Researcher: The target is an antibiotic biosynthesis monooxygenase from Pseudomonas, possibly just one domain of it, and the binder is a nanobody.

Target sequence: MTIEQHLSCRARPGHEVATGTLLRRLAQVTRRAPGCLGCHLQAPSEATGAWRLTGLWISPEALWAASERPSPWLDELLREHCMTLRASTATLSRDARPAA

Starting nanobody, numbered sequentially along the chain: QVQLQESGGGTVQPGGSLKLSCSAAPEILSRVEAFGWFRQAPGQEREFVAGIILSVGSTYYADSVKGRFTISRDNAMNAVYLQMNSVKAEDTAVYYCAASRLIPGGRFSEESAYWGQGTQVTVSS

This is the structural model for those sequences.
Amino acid sequence: MTIEQHLSCRARPGHEVATGTLLRRLAQVTRRAPGCLGCHLQAPSEATGAWRLTGLWISPEALWAASERPSPWLDELLREHCMTLRASTATLSRDARPAA
Amino acid sequence: QVQLQESGGGTVQPGGSLKLSCSAAPEILSRVEAFGWFRQAPGQEREFVAGIILSVGSTYYADSVKGRFTISRDNAMNAVYLQMNSVKAEDTAVYYCAASRLIPGGRFSEESAYWGQGTQVTVSS
């Protein structure tokens, strides 16, 4: 059962570089995690104002395991640099496969 | 503000059973992907006990409780439960409910999760 992960992070004013650095690190770690099928990070635009990370996981078990790995810099990101954070997951059915 | 509330703690004899409950405010449910139970005994670090991914119902357990404890949820009640069977003295602890985002490297961290206040479970003969 494939899981699609979404993360949206709006940086505190003046923290855009630090936020970007840590989110690029998160994306890199995520891409290497067992069971990750892909991970894409989009920088903020004028329309969004937020960093967006999209991950695709082969199973819920893979995401669970990857979420457990130590990441002390992630607490720093969330506490010190991120003004708002939204996160969600959704299951993908076989009928909802991407067209591409 | 109380966003998660535990209940069901108390005193139980070794070998007995106890069921803990955690209710979540509706706004929490739209922000989290998983629930978990943690426990902390005096002088010990908080440890993971059991977890559940809401979207699929997959469950996960610490080795120390496998086969004895069961995490479950009630979709209609927006509640998560921990059924504790065959309890032992070492299960004595404050039990915390947590609701968490699933961020790689970040589940149930202080910054990625909401935590309840805790409920005491005491196993005594």
């Amino acid at each position: 059962m494939t899981i699609e992960q979404h993360l949206s992070c709006r940086a505190r004013p003046g923290h855009e570089v630090a936020t970007g650095t840590l989110l690029r690190r998160l994306a890199q770690v995520t891409r290497r995690a067992p069971g990750c099928l892909g991970c894409h990070l989009q920088a903020p635009s004028e329309a969004t104002g937020a960093w967006r990370l999209t991950g695709l996981w082969i199973s819920p078990e893979a995401l669970w395991a990857a979420s457990e790995r130590p990441s002390p810099w992630l607490d720093e990101l969330l506490r010190e640099h991120c003004m708002t954070l939204r996160a969600s997951t959704a299951t993908l059915s076989r009928d909802a496969r991407p067209a591409a | 503000q109380v966003q998660l509330q535990e209940s069901g703690g108390g005193t139980v004899q070794p070998g007995g059973s106890l069921k803990l409950s955690c209710s979540a405010a509706p706004e929490i449910l739209s922000r989290v992907e998983a629930f978990g139970w943690f426990r902390q005994a005096p002088g010990q670090e908080r440890e993971f006990v059991a977890g559940i991914i809401l979207s699929v119902g997959s469950t996960y357990y610490a080795d120390s409780v496998k086969g004895r404890f069961t995490i479950s949820r009630d979709n209609a009640m927006n509640a998560v439960y921990l059924q504790m069977n065959s309890v032992k003295a070492e299960d004595t602890a404050v039990y915390y409910c947590a609701a968490s985002r699933l961020i790689p490297g970040g589940r149930f961290s202080e910054e990625s999760a909401y935590w309840g206040q805790g409920t005491q479970v005491t196993v005594s003969s």

Where does it sit?

Modeller: Against the target's strands around Gln5 and Thr89 and its helices bearing Trp64 and Asp75. All structures and outcomes here are model predictions, untested by experiment.

Researcher: Does alanine in place of Ser109, in CDR3, give better affinity than the starting design?

Modeller: No, predicted affinity is poorer, so serine stays. Its hydroxyl hydrogen-bonds to the target's Asp75, which alanine cannot do. That may be the cause, though the variant has no reliable pose to inspect.

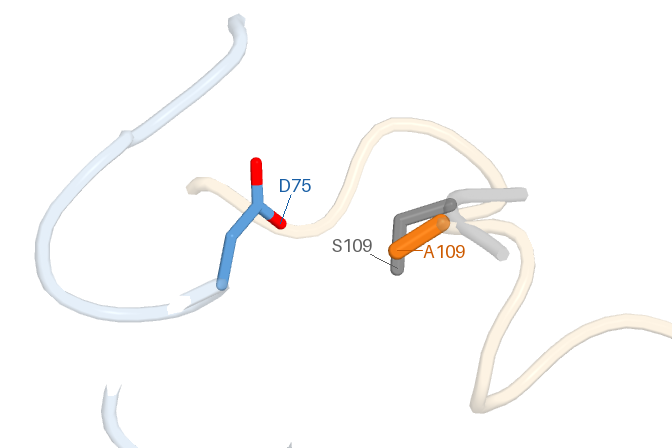
Alanine in place of Ser109 near Asp75, with old side chains gray, new ones orange and target residues blue. Throughout, dashed lines are the polar contacts of just the one model drawn; the text counts only contacts that most of the models share.

Researcher: Describe the effect of leucine in place of Arg107 with arginine in place of Glu111, both in CDR3.

Modeller: Predicted affinity rises, making this the best design so far. Leucine still lies against the target's Trp64, Ser67 and Glu68, but gives up a salt bridge to Glu68 and a hydrogen bond to Trp64's backbone. Arg111 rests on the target's Leu78 and Arg79, without glutamate's bridge to Arg79. These losses don't explain the gain, and neither swap can be credited alone.

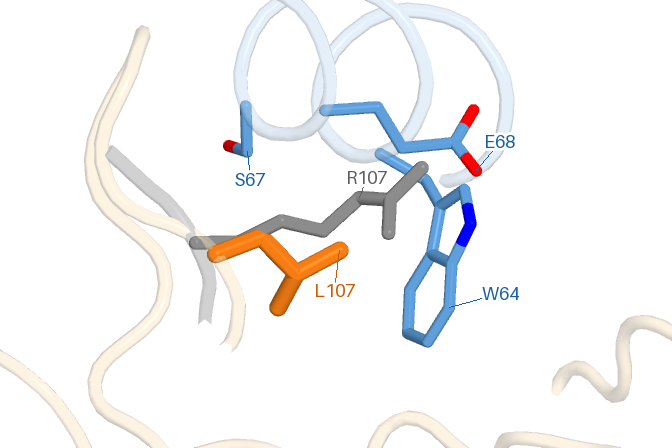
Leucine in place of Arg107, beside Trp64, Ser67 and Glu68.

Researcher: Does it bind more tightly with valine in place of Pro104, tyrosine in place of Leu107 and leucine in place of Arg111?

Modeller: No, predicted binding is far weaker, and all three are dropped. Pro104 had touched the target's Gln5, Trp57 and Leu63. Removing its rigid ring while adding bulk at 107 may disturb CDR3, but no dependable pose emerges to show it.

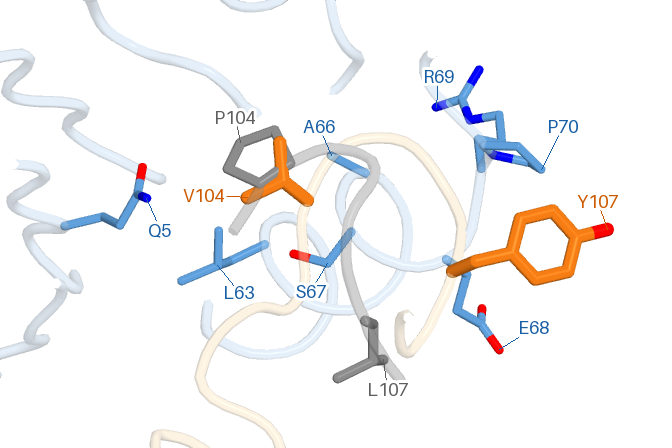
Tyrosine in place of Leu107 and valine in place of Pro104, overlaid on the earlier pose near Gln5, Leu63 and Ser67.

Researcher: How does tryptophan in place of Pro104 look for binding?

Modeller: Promising: predicted binding improves, and this becomes the best design so far. Tryptophan reaches beyond proline's contacts to the target's Leu7, Leu26, Cys39, Leu53, Thr54 and Gly55, and hydrogen-bonds to Thr30. Its large ring appears to fill a mostly hydrophobic pocket while keeping a polar partner.

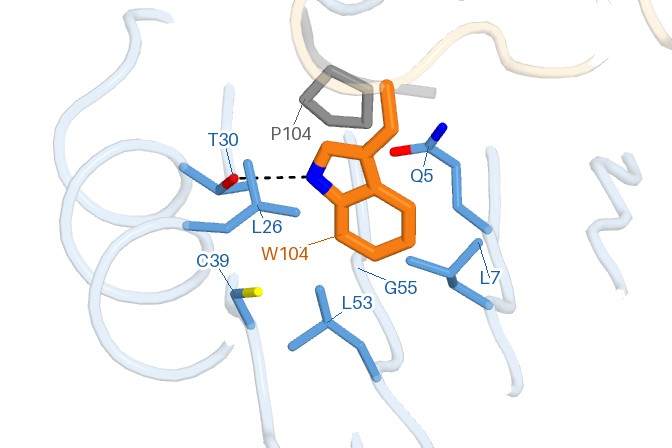
Tryptophan in place of Pro104, among Leu7, Leu26, Thr30 and Leu53.

Researcher: Does histidine in place of Gly51, in CDR2, leave binding intact?

Modeller: No, it severely impairs predicted binding, so glycine stays. Glycine only grazes the target's Trp64. Histidine presses against it, but the binder's Tyr60 loses the target's Pro60 and Glu61, and its Val56 loses Ile3. The added bulk probably displaces CDR2.

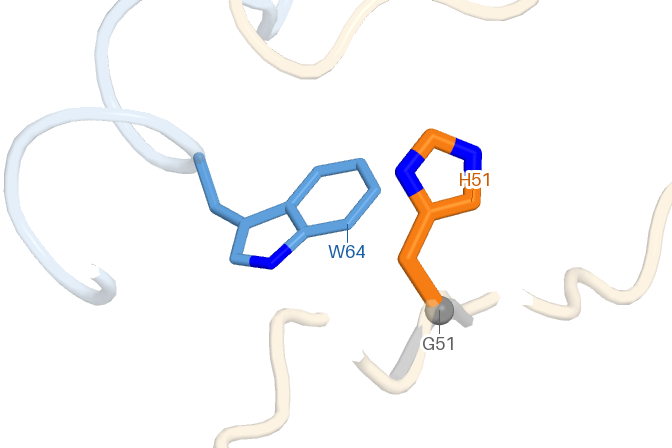
Histidine in place of Gly51 beside Trp64, with the old binder overlaid on the new pose.

Researcher: Is binding impaired by isoleucine in place of Leu107?

Modeller: No, it's predicted to be preserved, and with no gain leucine remains. Both touch the target's Trp64 and Ser67 and share a backbone hydrogen bond with Ser67, so the branching seems to matter little.

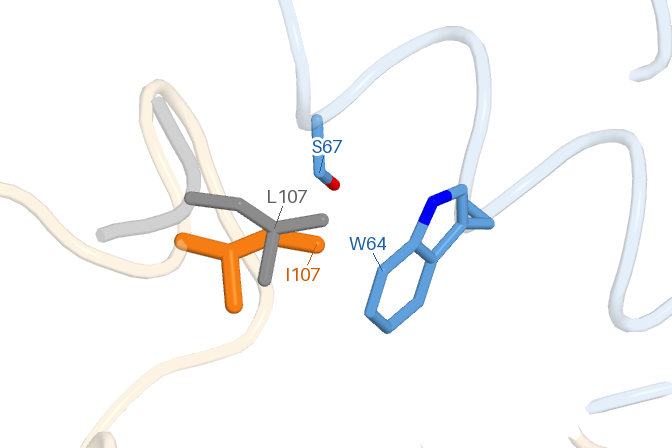
Isoleucine in place of Leu107, against Trp64 and Ser67.

Researcher: Does asparagine in place of Trp104 give better affinity than the best design so far?

Modeller: No, much poorer predicted affinity, so tryptophan stays. Asparagine still hydrogen-bonds to the target's Thr30 and touches Ala66, but leaves the pocket's leucines behind. This suggests that filling the space matters more than that bond.

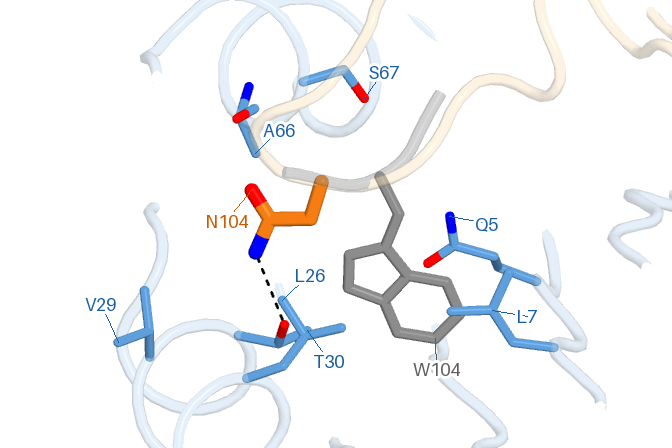
Asparagine in place of Trp104, near Leu7, Leu26, Thr30 and Ala66.

Researcher: What happens with aspartate in place of Tyr60, in CDR2?

Modeller: Predicted affinity falls sharply, and tyrosine is kept. It hydrogen-bonds to the backbone of the target's Pro60 and lies against Glu61 and Trp64. Aspartate keeps only the Trp64 contact and brings a negative charge near Glu68, likely causing repulsion. The binder's Phe48 and Phe108 also lose Trp64.

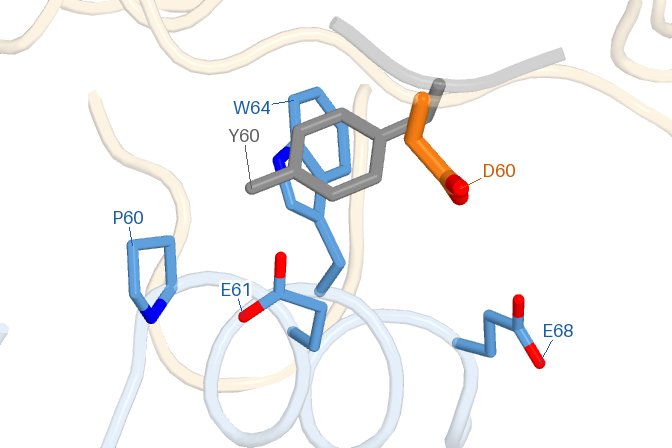
Aspartate in place of Tyr60, near the target's Pro60, Glu61, Trp64 and Glu68.

Researcher: Does it bind more tightly with isoleucine in place of Leu102, leucine in place of Ile103 and lysine in place of Leu107?

Modeller: Yes, it's predicted to, and this is now the best design so far. Ile102 keeps the target's Leu74 and trades Leu7 and Leu85 for Ala87. Leu103 keeps Leu63, while its backbone hydrogen bond moves from Ser67 to Gln5. Lys107 retains leucine's contacts, adding hydrogen bonds to Trp64's backbone and Ser67 and a salt bridge to Glu68. The binder's Arg111 also pairs with Asp75. Matching these acidic residues plausibly helps, but no swap is isolated.

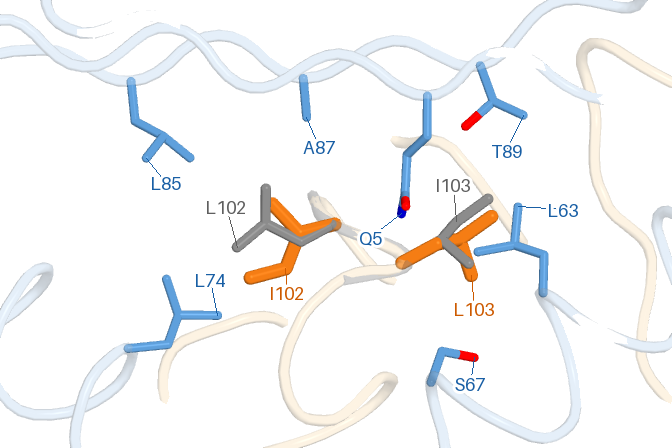
Leucine in place of Ile103 and isoleucine in place of Leu102, near Gln5, Leu63, Leu74 and Ala87.

Researcher: How does glutamate in place of Arg111 look?

Modeller: Poor: predicted binding deteriorates greatly, so arginine stays. Glutamate regains its salt bridge with the target's Arg79, yet the bridge to Asp75 goes, and the binder's Tyr60 slips off the target's Pro60 and Glu61. In this design, pairing with Asp75 seems worth having a like charge near Arg79.

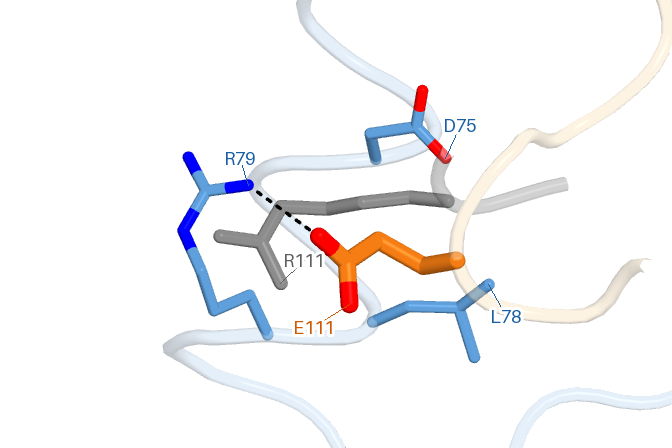
Glutamate in place of Arg111, beside Asp75, Leu78 and Arg79.

Researcher: Does binding stay intact with tyrosine in place of Phe35 in CDR1, valine in place of Ile102 and arginine in place of Leu103?

Modeller: No, it's predicted to be badly impaired, and none is kept. Position 35 loses its faint touch on the target's Trp64, while Val102 still reaches Leu74. Arg103 leaves Gln5 and Leu63 for Trp64 and a salt bridge with Glu68, and the pose shifts. Arginine may pull the loop out of position, though the blame could be shared.

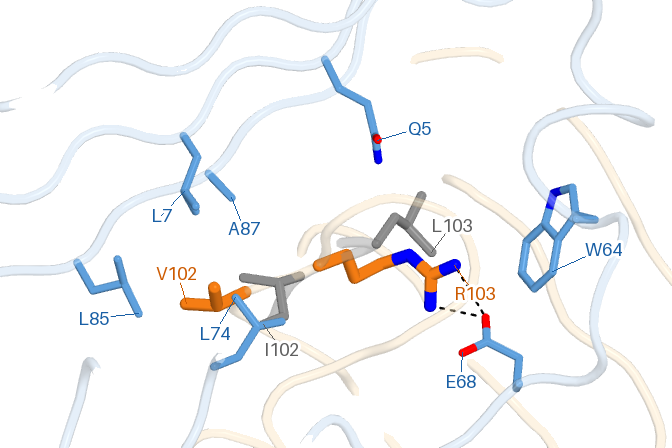
Arginine in place of Leu103 and valine in place of Ile102, near Gln5, Trp64, Glu68 and Leu74.

Researcher: Is binding impaired by glutamine in place of Glu33, methionine in place of Phe35 and leucine in place of Ser55?

Modeller: No, predicted binding is preserved, but without a gain they aren't adopted. In CDR1, Gln33 still hydrogen-bonds to the target's strand at Thr89, so the charge looks dispensable, and Met35 makes no lasting contact. In CDR2, Leu55 trades serine's hydrogen bond to Thr89's backbone for packing against Thr89 and Ala90. Gains and losses could be cancelling.

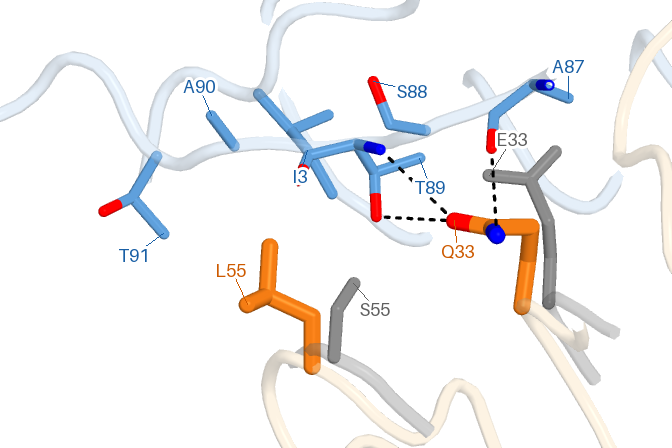
Glutamine in place of Glu33 and leucine in place of Ser55, along Ala87, Ser88, Thr89 and Ala90.

Researcher: Does lysine in place of Leu103, with asparagine in place of Phe108, give better affinity?

Modeller: No, predicted affinity is far poorer, and both are discarded. Leucine had covered the target's Leu63, and phenylalanine its Trp64. Polar replacements probably suit these hydrophobic surfaces badly, but the pose is too uncertain to tell.

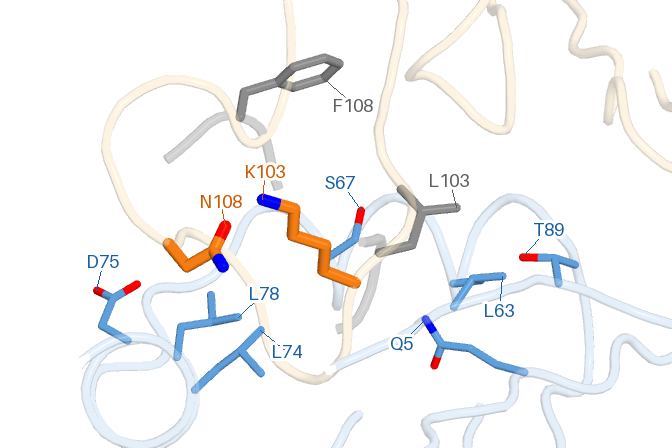
Lysine in place of Leu103 and asparagine in place of Phe108, with Gln5, Leu63 and Leu74 drawn.

Researcher: Describe the effect of threonine in place of Leu103 alone.

Modeller: Predicted affinity falls steeply, so leucine stays. Threonine loses the backbone hydrogen bond to the target's Gln5 and the contact with Leu63, merely brushing its surroundings. A larger, nonpolar side chain seems needed, which fits the lysine and arginine designs too.

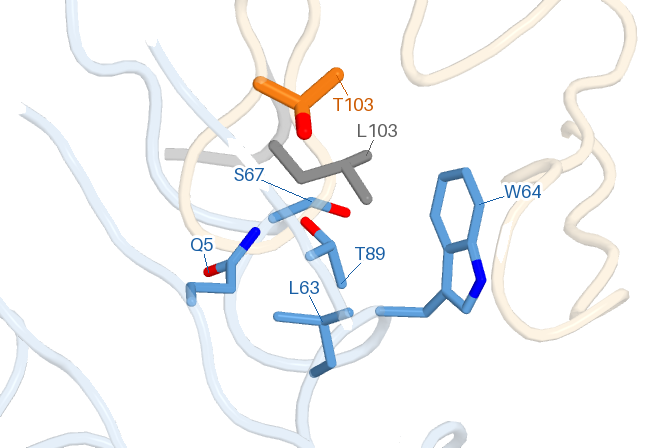
Threonine in place of Leu103, near Gln5, Leu63 and Thr89.

Researcher: Does it bind more tightly with serine in place of Gly105, in CDR3?

Modeller: No, predicted binding is essentially unchanged, and glycine remains. Serine touches the target's Ser71 instead of forming glycine's backbone hydrogen bond to it. The binder's Trp104 loses its bond to Thr30, while Ile102 gains Leu78 and Leu85, perhaps compensating.

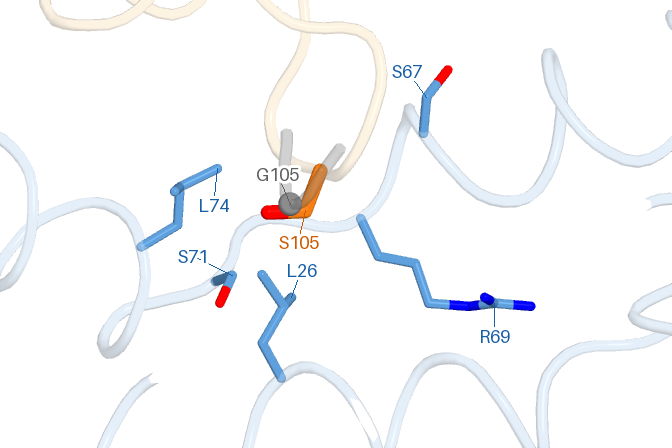
Serine in place of Gly105, near Ser67, Arg69 and Ser71.

Researcher: How do serine in place of Val56, valine in place of Ile102 and histidine in place of Trp104 look?

Modeller: Poor: predicted binding deteriorates heavily, and no trustworthy pose results. Val56 had touched the target's Ile3, Pro60 and Thr91, and Ile102 its Leu74 and Ala87. All three side chains shrink. Histidine may underfill the pocket, as asparagine seemed to, but its share is unknown.

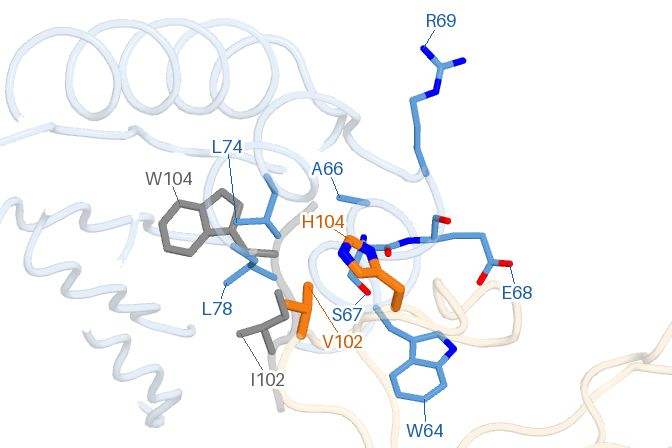
Histidine in place of Trp104 and valine in place of Ile102, overlaid on the earlier pose near Trp64, Ser67 and Leu74.

Researcher: Which design comes out best overall?

Modeller: The one with Ile102, Leu103, Trp104, Lys107 and Arg111. It is predicted to bind far better than the start, with a confidently modelled interface.

Final sequence: QVQLQESGGGTVQPGGSLKLSCSAAPEILSRVEAFGWFRQAPGQEREFVAGIILSVGSTYYADSVKGRFTISRDNAMNAVYLQMNSVKAEDTAVYYCAASRILWGGKFSERSAYWGQGTQVTVSS

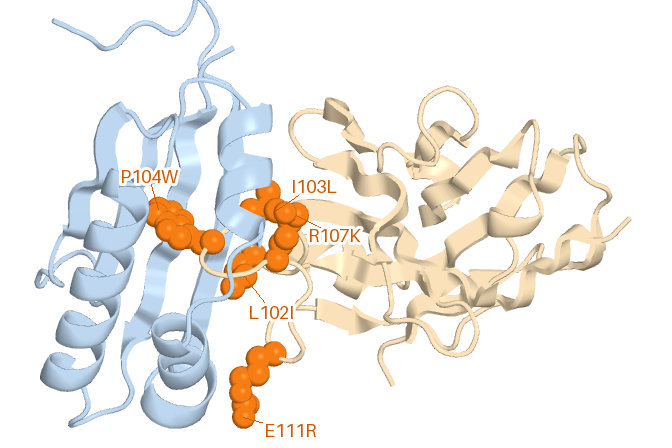
The final complex, with the target pale blue, the binder pale orange and side chains that differ from the start as orange spheres.

Researcher: What does this target want from a binder?

Modeller: The predictions favor a large aromatic at binder position 104, with tryptophan filling the pocket by the target's Leu26 and Leu53, and hydrophobic residues at 102 and 103 against Leu74 and Leu63. They favor keeping Tyr60 and Phe108 around the target's Trp64, and hydrogen bonding from position 33 to the strand at Thr89. Arginine suits 111, facing Asp75, and serine is preferred to alanine at 109. Lysine at 107 complements Glu68, though leucine and isoleucine also fit there. They disfavor bulk at 51, polar residues at 103, small ones at 104, and negative charge at 60 or 111.